# Design review: a helical minibinder against type-5 uracil-DNA glycosylase

## The starting design and how it sat

The starting design was an 81-residue minibinder that laid two helices against type-5 uracil-DNA glycosylase, a DNA repair enzyme.

Target sequence: MVVAQATGAASLTALDARVADCFACPRLVAWRTDIAVTRRASFRDQEYWGRPVPGFGPADAEIAILGLAPAAHGGNRTGRIFTGDRSGDVLFAALHRAGLANQPTSVAADDGLALRHTRVFSAVRCAPPDNKPLPEERDTCAPWFRRELELVRPTLRVVVALGAFAWAAWWPAMIAAYGVRPPVPRPKFGHGAQVSVPGAPVLLGCFHVSQQNTFTGRLTPPMLDDVFGRAKALAGLA

Starting binder sequence: NKEKIRKVVKKINKVEDKKEDIQKKLFAEFQKIKKKLKKSGNGDEELKKELEKMLAKIDKFEEKTEEIIEKLSKEHAKLIQ

In silico complex, binder last:
């Protein structure tokens, strides 16, 4: 069971290994596997990961970058969250400019990329059809998300939610991992929105790094730099 | 049943490929209009309206594509039951 497997993980290394072997959501198992077997034409010569995608970054991170779920041909292909698609290219370049990554590029799980002060993970660990996990799949996956938060809790100060769905996914996880209640009514997502709840990390909203947002200029490199600069300041790093 | 599953996944991948190609063209046109507006000092009301129409077109294309992918994803879900 996911609860027992997650709770039994005493470290992020153990958690990551256990997450990677999860098959609790039949629809997601089928989807991530079928994508990995079929492959996109541009990636037909590559071996896909096709498994749940663990978090990435140090166990003593002060900042978490929270996404909703891995991309079918990004993290589901490469085995590292946000790695292998244009959203990841934008994200990791910005992390590098902020001094939170050792290099600006992210192309493969073994490309030498290392994060400082920052861990990246998603609320749901399997790539879903249409980038949309079902509510019951979010609930089933929640023990993995909760356990990761518990393991980084001693150092974690700030969570940057990438997009409205990641923002919405934060609240149940905060309740579970920190035992505190969200504000009522729940704060609306917005780029740069900041919510402090005593006893929990500060939540900071950021537009998703999607191609649509970055190409239209809804999300720009200076806007990302501002968010990560604020995250560093809130975490006591600047 | 396995062959039908593979065909649906390939169709989804092709829809996503086509989406990316069309989005690239739409984004390029959006950037052209944005560049013209900047050259005008950001005061040209006709260019502002054209930019807003282009954003609406980009958003509508995304919504239409999502509907197609959602329908195909439901077909995939039926095949794996």
């Amino acid at each position: 069971m996911v609860v027992a497997q997650a709770t039994g993980a005493a470290s992020l290394t153990a958690l990551d290994a256990r997450v990677a072997d999860c098959f609790a959501c039949p629809r997601l198992v089928a989807w991530r596997t079928d994508i990995a077997v079929t492959r996109r034409a541009s990636f037909r010569d590559q071996e896909y990961w096709g498994r749940p995608v663990p978090g990435f970054g140090p166990a003593d991170a002060e900042i978490a970058i929270l996404g909703l779920a891995p991309a079918a041909h990004g993290g589901n292909r490469t085995g590292r969250i946000f790695t292998g698609d244009r959203s990841g290219d934008v994200l990791f370049a910005a992390l590098h400019r902020a001094g939170l990554a050792n290099q600006p590029t992210s192309v493969a799980a073994d490309d030498g990329l290392a994060l400082r002060h920052t861990r990246v993970f998603s609320a749901v660990r399997c790539a879903p059809p249409d980038n949309k996990p079902l509510p019951e799949e979010r609930d089933t996956c929640a023990p993995w998300f909760r356990r990761e938060l518990e393991l980084v809790r001693p150092t974690l100060r700030v969570v940057v939610a990438l997009g409205a769905f990641a923002w919405a996914a934060w609240w149940p996880a905060m309740i579970a991992a920190y035992g505190v209640r969200p504000p009522v009514p729940r704060p609306k997502f917005g780029h740069g929105a900041q919510v402090s709840v005593p006893g929990a990390p500060v939540l900071l909203g950021c537009f998703h790094v999607s191609q649509q947002n970055t190409f239209t200029g809804r999300l720009t490199p200076p806007m990302l730099d501002d968010v990560f600069g604020r995250a560093k300041a809130l975490a006591g790093l600047a | 049943n396995k062959e039908k599953i593979r065909k649906v996944v390939k169709k989804i991948n092709k829809v996503e490929d086509k989406k990316e190609d069309i989005q690239k063209k739409l984004f390029a046109e959006f950037q052209k209009i944005k560049k013209k507006l900047k050259k005008s000092g950001n005061g040209d009301e006709e260019l502002k309206k054209e930019l807003e129409k282009m954003l609406a077109k980009i958003d509508k294309f995304e919504e239409k594509t999502e509907e197609i992918i959602e329908k195909l994803s439901k077909e995939h879900a039926k095949l794996i039951q």

All structures and outcomes described here came from computer predictions evaluated at the interface, and none was measured.

At one end of the site, binder residues Ile5, Val9, Lys10 and Ile12 of helix 1, with His76 and Ile80 of helix 2, rested on the target helix carrying Ala30, Trp31, Asp34, Ile35 and Thr38. In the middle, the binder's Asn13, Asp17 and Glu20 made polar contacts with target loops around Arg39, Arg40 and His73, while its Ile69 and Glu70 faced target Asp130. At the other end, both binder helices met the target segment from Gln211 to Thr216.

Each mutant was made from, and compared with, the best design up to that point, called the reference.

## The loops at Thr216 and Asp130

Lys34Arg changed a helix 1 lysine that only grazed target Thr216 and Gly217. The mutation was predicted to be neutral and was not kept. The arginine formed a hydrogen bond to the backbone of Thr216, but such a bond from a long, flexible side chain may be worth little in competition with water.

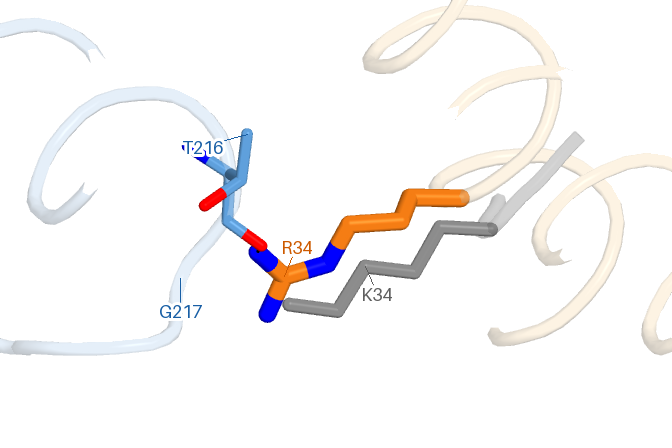
Lys34Arg beside target Thr216 and Gly217, with the old side chain in gray, the new one in orange and target residues in blue. Only one of the repeated predictions is pictured each time, with dashes for its possible hydrogen bonds; the description keeps to bonds found in a majority of the models.

Glu70Lys reversed the charge of a helix 2 glutamate that sat close to the similarly charged target Asp130. The modelled interaction stayed about the same, and so did the reference. The lysine removed the like-charge pairing but hardly reached Asp130, suggesting that the repulsion had been mild and that no useful salt bridge replaced it.

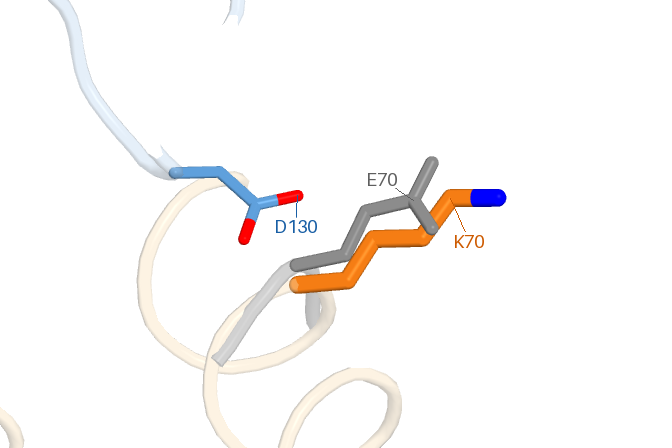
Glu70Lys beside target Asp130.

## The Trp31 helix, Arg40 and Phe215

His76Asn replaced a helix 2 histidine that lay against target Ala30 and Trp31 and hydrogen-bonded to Asp34. This was predicted to be severely damaging, and the histidine stayed. The mutant could not be placed reliably on the target, so its contacts were unknown. Asparagine can form hydrogen bonds, but it probably lacked the reach and flat ring surface that this spot called for.

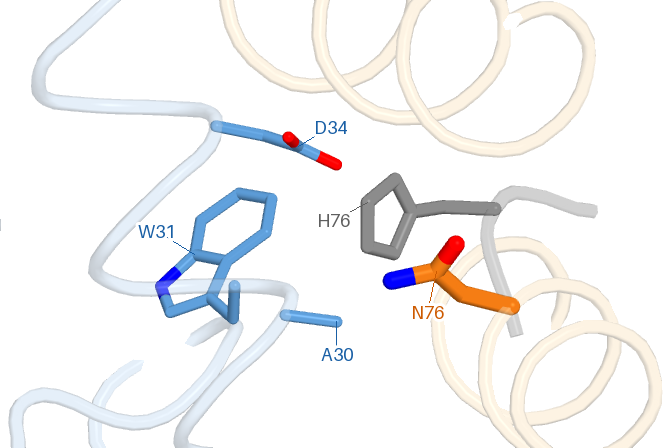
His76Asn with target Ala30, Trp31 and Asp34.

Glu20Pro put proline into helix 1, where the glutamate had formed a salt bridge with target Arg40. The mutant underperformed by a wide margin in silico and was dropped. No dependable bound arrangement emerged for it. Proline both removes the charge and interrupts a helix's backbone hydrogen bonding, and these possible causes could not be separated.

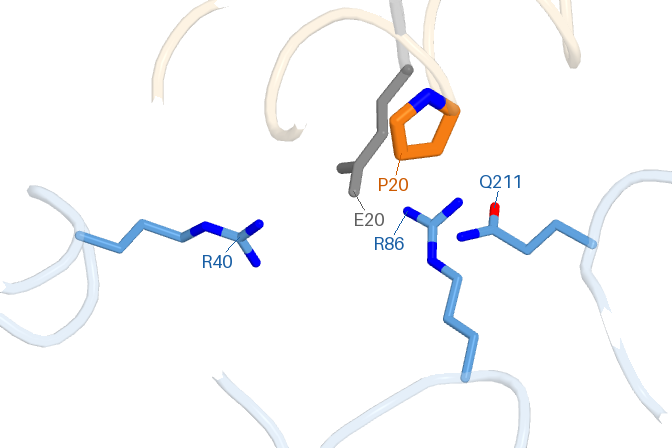
Glu20Pro with target Arg40, Arg86 and Gln211.

Phe27Val shrank a helix 1 side chain that spread across target Gln211, Gln212, Phe215 and Thr216. The modelled interaction got weaker, so phenylalanine was retained. Valine reached only Phe215. The likely cost was the surface that the broad ring had covered, perhaps compounded by valine's lower preference for helices.

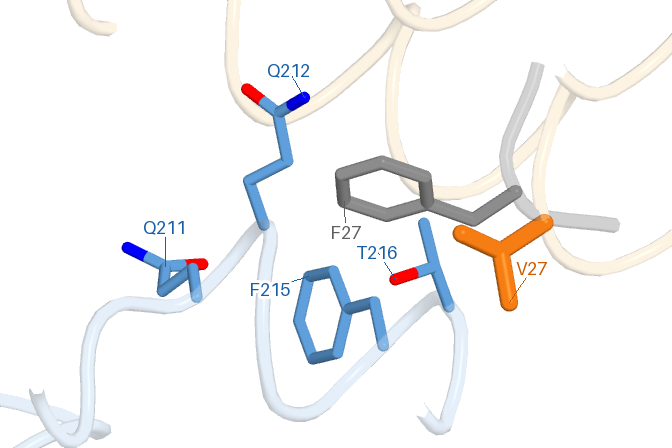
Phe27Val with target Gln211, Gln212, Phe215 and Thr216.

## Around Thr38, Gln212 and Arg27

Lys10Gln removed the positive charge from a helix 1 residue resting on target Thr38. It was predicted to be advantageous, and this mutant became the reference. Glutamine rested on the same threonine, so the contacts did not explain the gain. Less positive charge near target Arg39 and Arg40 was one possible reason.

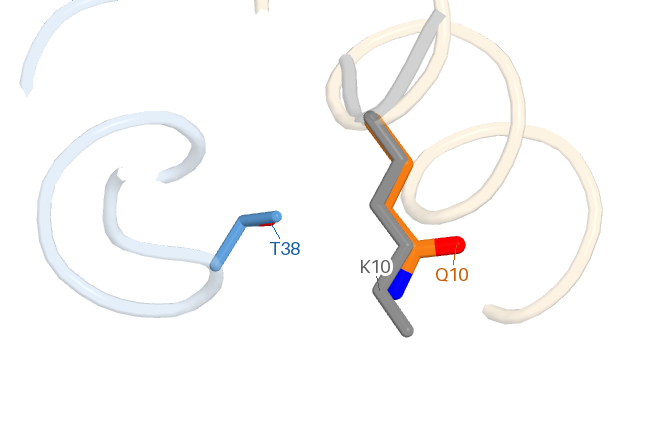
Lys10Gln beside target Thr38.

Glu62Leu placed a hydrophobic side chain on helix 2, where the glutamate had just brushed target Gln212. The modelled interaction became much weaker, and the mutation was discarded. Leucine settled against Gln212 while binder Ile58 lost its contact with that residue, and binder Glu16 gained a salt bridge to target Arg40. These shifts hinted at a change in seating but did not account for so large a loss.

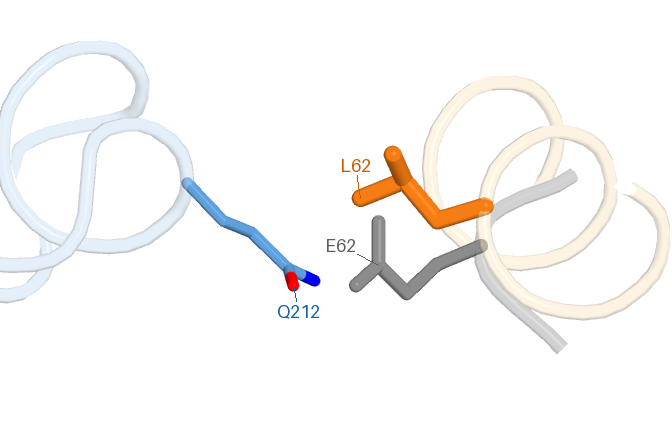
Glu62Leu beside target Gln212.

Asn13Phe exchanged a helix 1 asparagine, hydrogen-bonded to target His73 and the backbone of target Arg39, for an aromatic ring. The mutant outperformed the reference in silico and replaced it, carrying Lys10Gln along. The ring nestled among target Ile35, Thr38, Arg39, Arg40 and His73. Binder Glu16 gained a salt bridge to Arg40 and a hydrogen bond to His73, while binder Val9 lost contact with target Asp34. Covering the nonpolar parts of this patch, with Glu16 supplying polar contacts, probably outweighed the lost hydrogen bonds.

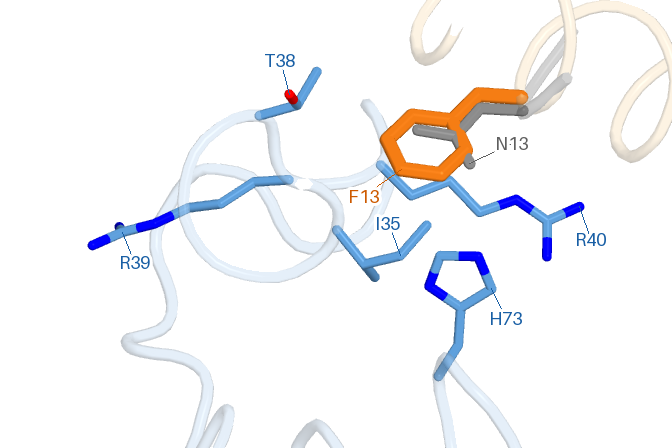
Asn13Phe with target Ile35, Thr38, Arg39, Arg40 and His73.

Ala77Val enlarged a helix 2 residue that had no consistent contact with the target. It was expected neither to help nor to hurt, and alanine remained. Valine reached target Arg27, but a small contact with a flexible arginine presumably added too little to matter.

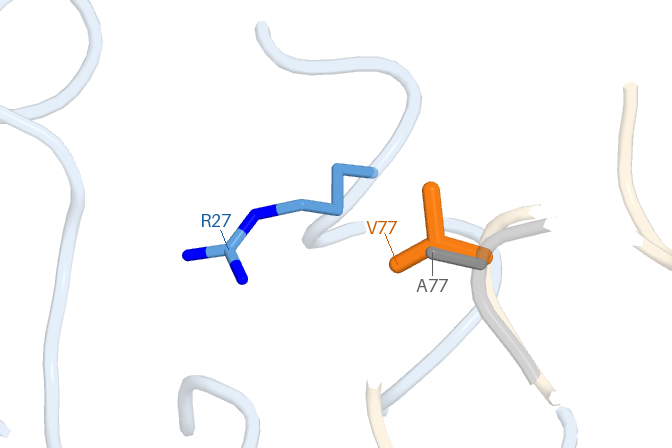
Ala77Val beside target Arg27.

Glu62Phe altered the helix 2 glutamate, which in the current reference lay against target Gln212. The modelled interaction got stronger, and the reference became Lys10Gln/Asn13Phe/Glu62Phe. The ring lay on Gln212, which binder Phe27 and Ile58 no longer touched. Ile58 now met target Thr216, and binder Asp59 gained a salt bridge to target Arg218.

Given the leucine result, hydrophobicity alone was an unlikely explanation. A flat ring may have suited the glutamine's planar amide better than a branched chain did. However, leucine was tried before Phe13 was present, so the backgrounds also differed.

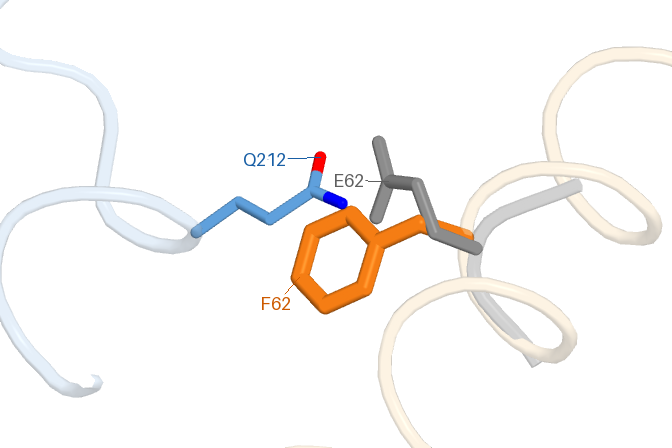
Glu62Phe beside target Gln212.

## The two ends of the site: Trp31 and Thr216

His76Tyr put a larger ring in place of the binder histidine that touched target Ala30 and Trp31 and hydrogen-bonded to Asp34. It was predicted to be tolerated, with no clear gain, and was not adopted. Tyrosine kept a hydrogen bond to Asp34, bonded to the backbone of Ala30 and Trp31, and pressed against Trp31, Asp34 and target Pro129. Binder Ile80 picked up target Arg27, while binder Ile5 lost Asp34. Together with the asparagine result, this suggested that a hydrogen-bonding ring was useful here and that histidine already sufficed.

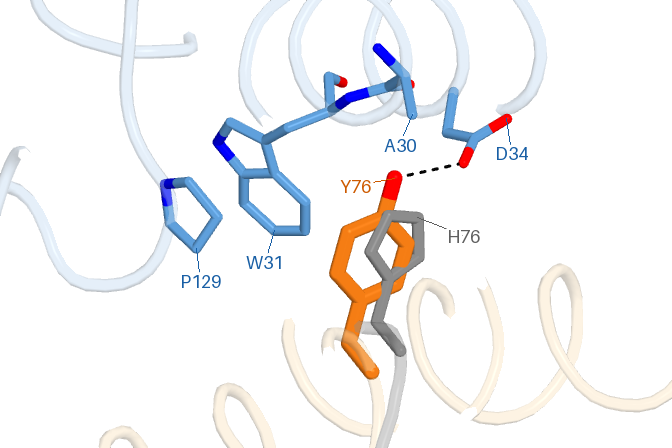
His76Tyr with target Ala30, Trp31, Asp34 and Pro129.

Leu55Pro introduced proline into helix 2 at a leucine that leaned on target Thr216. The mutant performed about as well as the reference in silico, and leucine stayed. Proline still touched Thr216. Binder Gln23 gained contact with target Phe215, as did binder Phe62 with target Gln211, while binder Phe27 lost Gln211 and binder Gln31 lost its hydrogen bond to the Phe215 backbone. These changes may have cancelled out, although they did not explain why the helix accepted proline here.

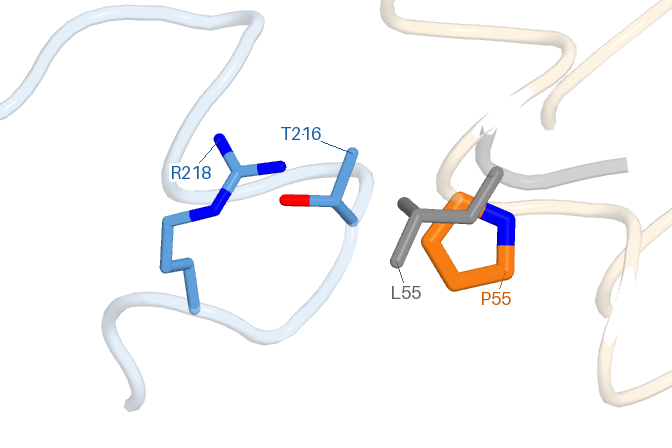
Leu55Pro with target Thr216 and Arg218.

Lys34Arg was tried on the updated reference, where the binder lysine only skimmed target Gly217. The modelled interaction was essentially unchanged, and the mutation was left out. Arginine made glancing contact with target Phe215, Thr216 and Gly217, and binder Glu66 came near the like charge of target Asp130. Position 34 seemed too peripheral to contribute much in either background.

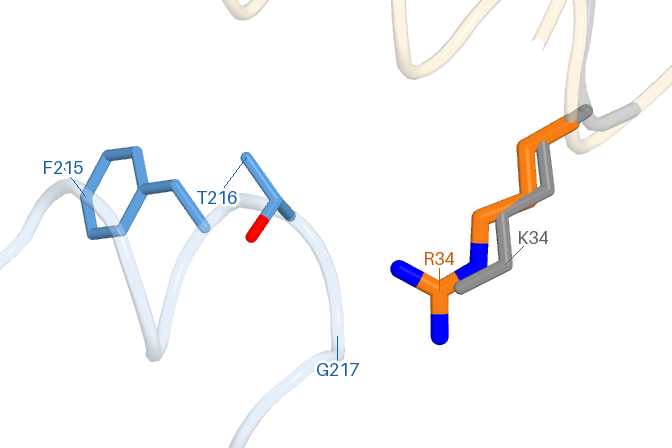
Lys34Arg with target Phe215, Thr216 and Gly217.

## Gln212 and the Phe215 backbone

Phe62Tyr added a hydroxyl to the binder ring lying on target Gln212. The change was predicted to be neutral, so phenylalanine was kept. Tyrosine made the same contact and gained no hydrogen bond to the target, consistent with the ring being the useful part.

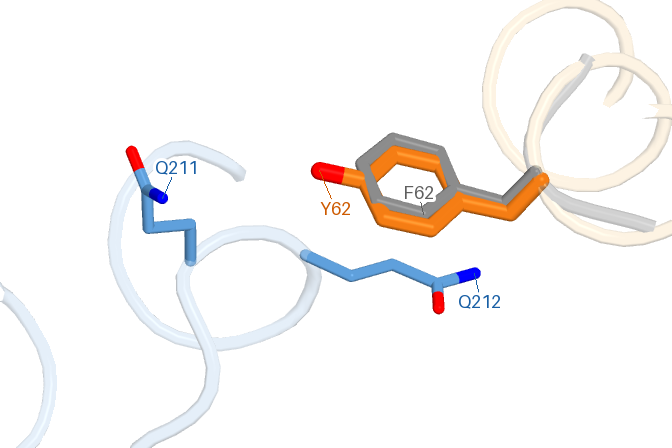
Phe62Tyr with target Gln211 and Gln212.

Gln31Gly removed a helix 1 side chain that hydrogen-bonded to the backbone of target Phe215. The loss was predicted to be tolerated, though it brought no advantage and was not carried forward. Glycine made no lasting contact with the target, which implied that the hydrogen bond had contributed little.

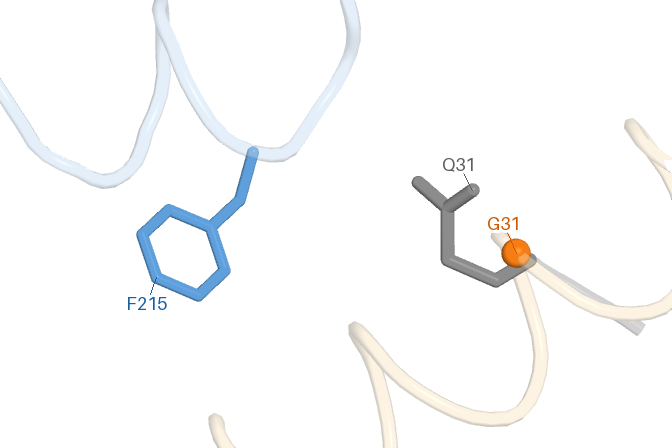
Gln31Gly beside target Phe215.

## The target helix at Arg27 and Thr38

Ala77Val was repeated with Phe62 in place, the binder alanine still lacking any regular contact with the target. The mutant came out level in silico, and the reference stood. Valine again reached target Arg27, and binder Glu66 drew close to the similarly charged target Asp130. The added contact appeared to be of little value in either background.

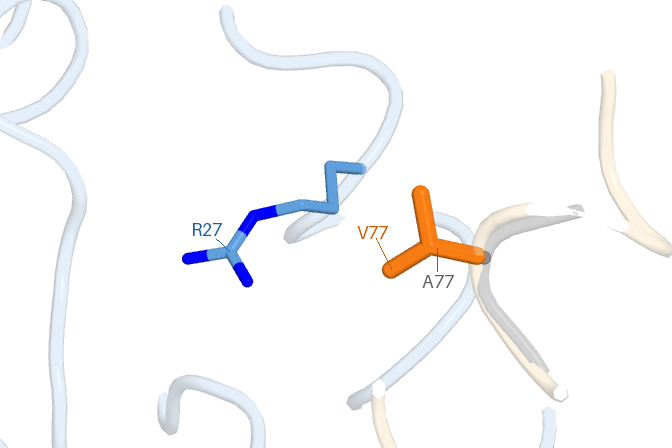
Ala77Val with target Arg27.

Gln10Asn shortened the binder glutamine, which by now touched target Thr38 only lightly. This was expected to make no real difference, and glutamine was retained. Asparagine made the same faint contact. The similarity of the two neutral amides fitted the idea that the earlier gain had come from removing lysine, without proving it.

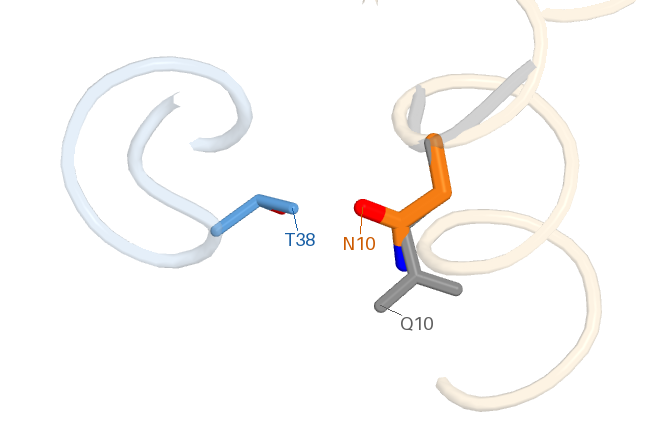
Gln10Asn beside target Thr38.

## The resulting design

The best design overall was Lys10Gln/Asn13Phe/Glu62Phe. It far outperformed the starting design in silico, and its interface was predicted with confidence.

Final binder sequence: NKEKIRKVVQKIFKVEDKKEDIQKKLFAEFQKIKKKLKKSGNGDEELKKELEKMLAKIDKFFEKTEEIIEKLSKEHAKLIQ

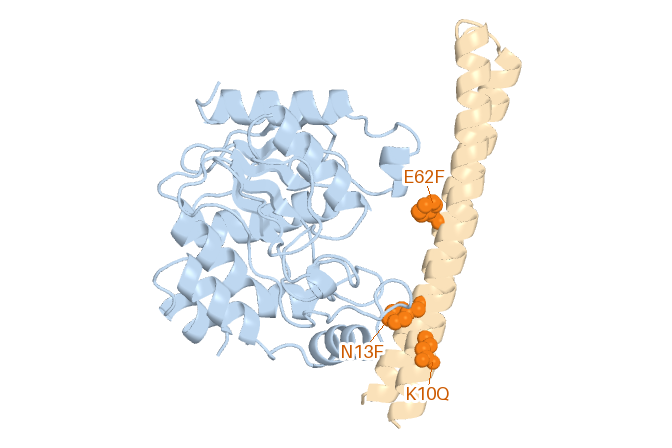
The whole final complex, with the target in pale blue, the binder in pale orange and the side chains changed by Lys10Gln/Asn13Phe/Glu62Phe as orange spheres.

## What this target wants from a binder

The predictions favored aromatic side chains spaced along both binder helices. On helix 1, these were Phe13 against the target patch of Ile35, Thr38, Arg39, Arg40 and His73, and Phe27 against target Gln211 and Phe215. On helix 2, they were phenylalanine or tyrosine at position 62 over target Gln212, and histidine or tyrosine at position 76 beside target Trp31 and Asp34. A neutral amide was preferred to lysine at binder position 10.

The favored design also set binder Glu16, Asp17 and Glu20 around target Arg40, and binder Asp59 against target Arg218, although no mutant isolated the value of those charges. The substitutions tried at binder positions 31, 34, 55, 70 and 77 made little predicted difference, even when they added or removed a hydrogen bond.

The predictions argued against replacing the binder's rings at positions 27 and 76 with smaller side chains, against proline at position 20 and, in the one background tested, against leucine at position 62.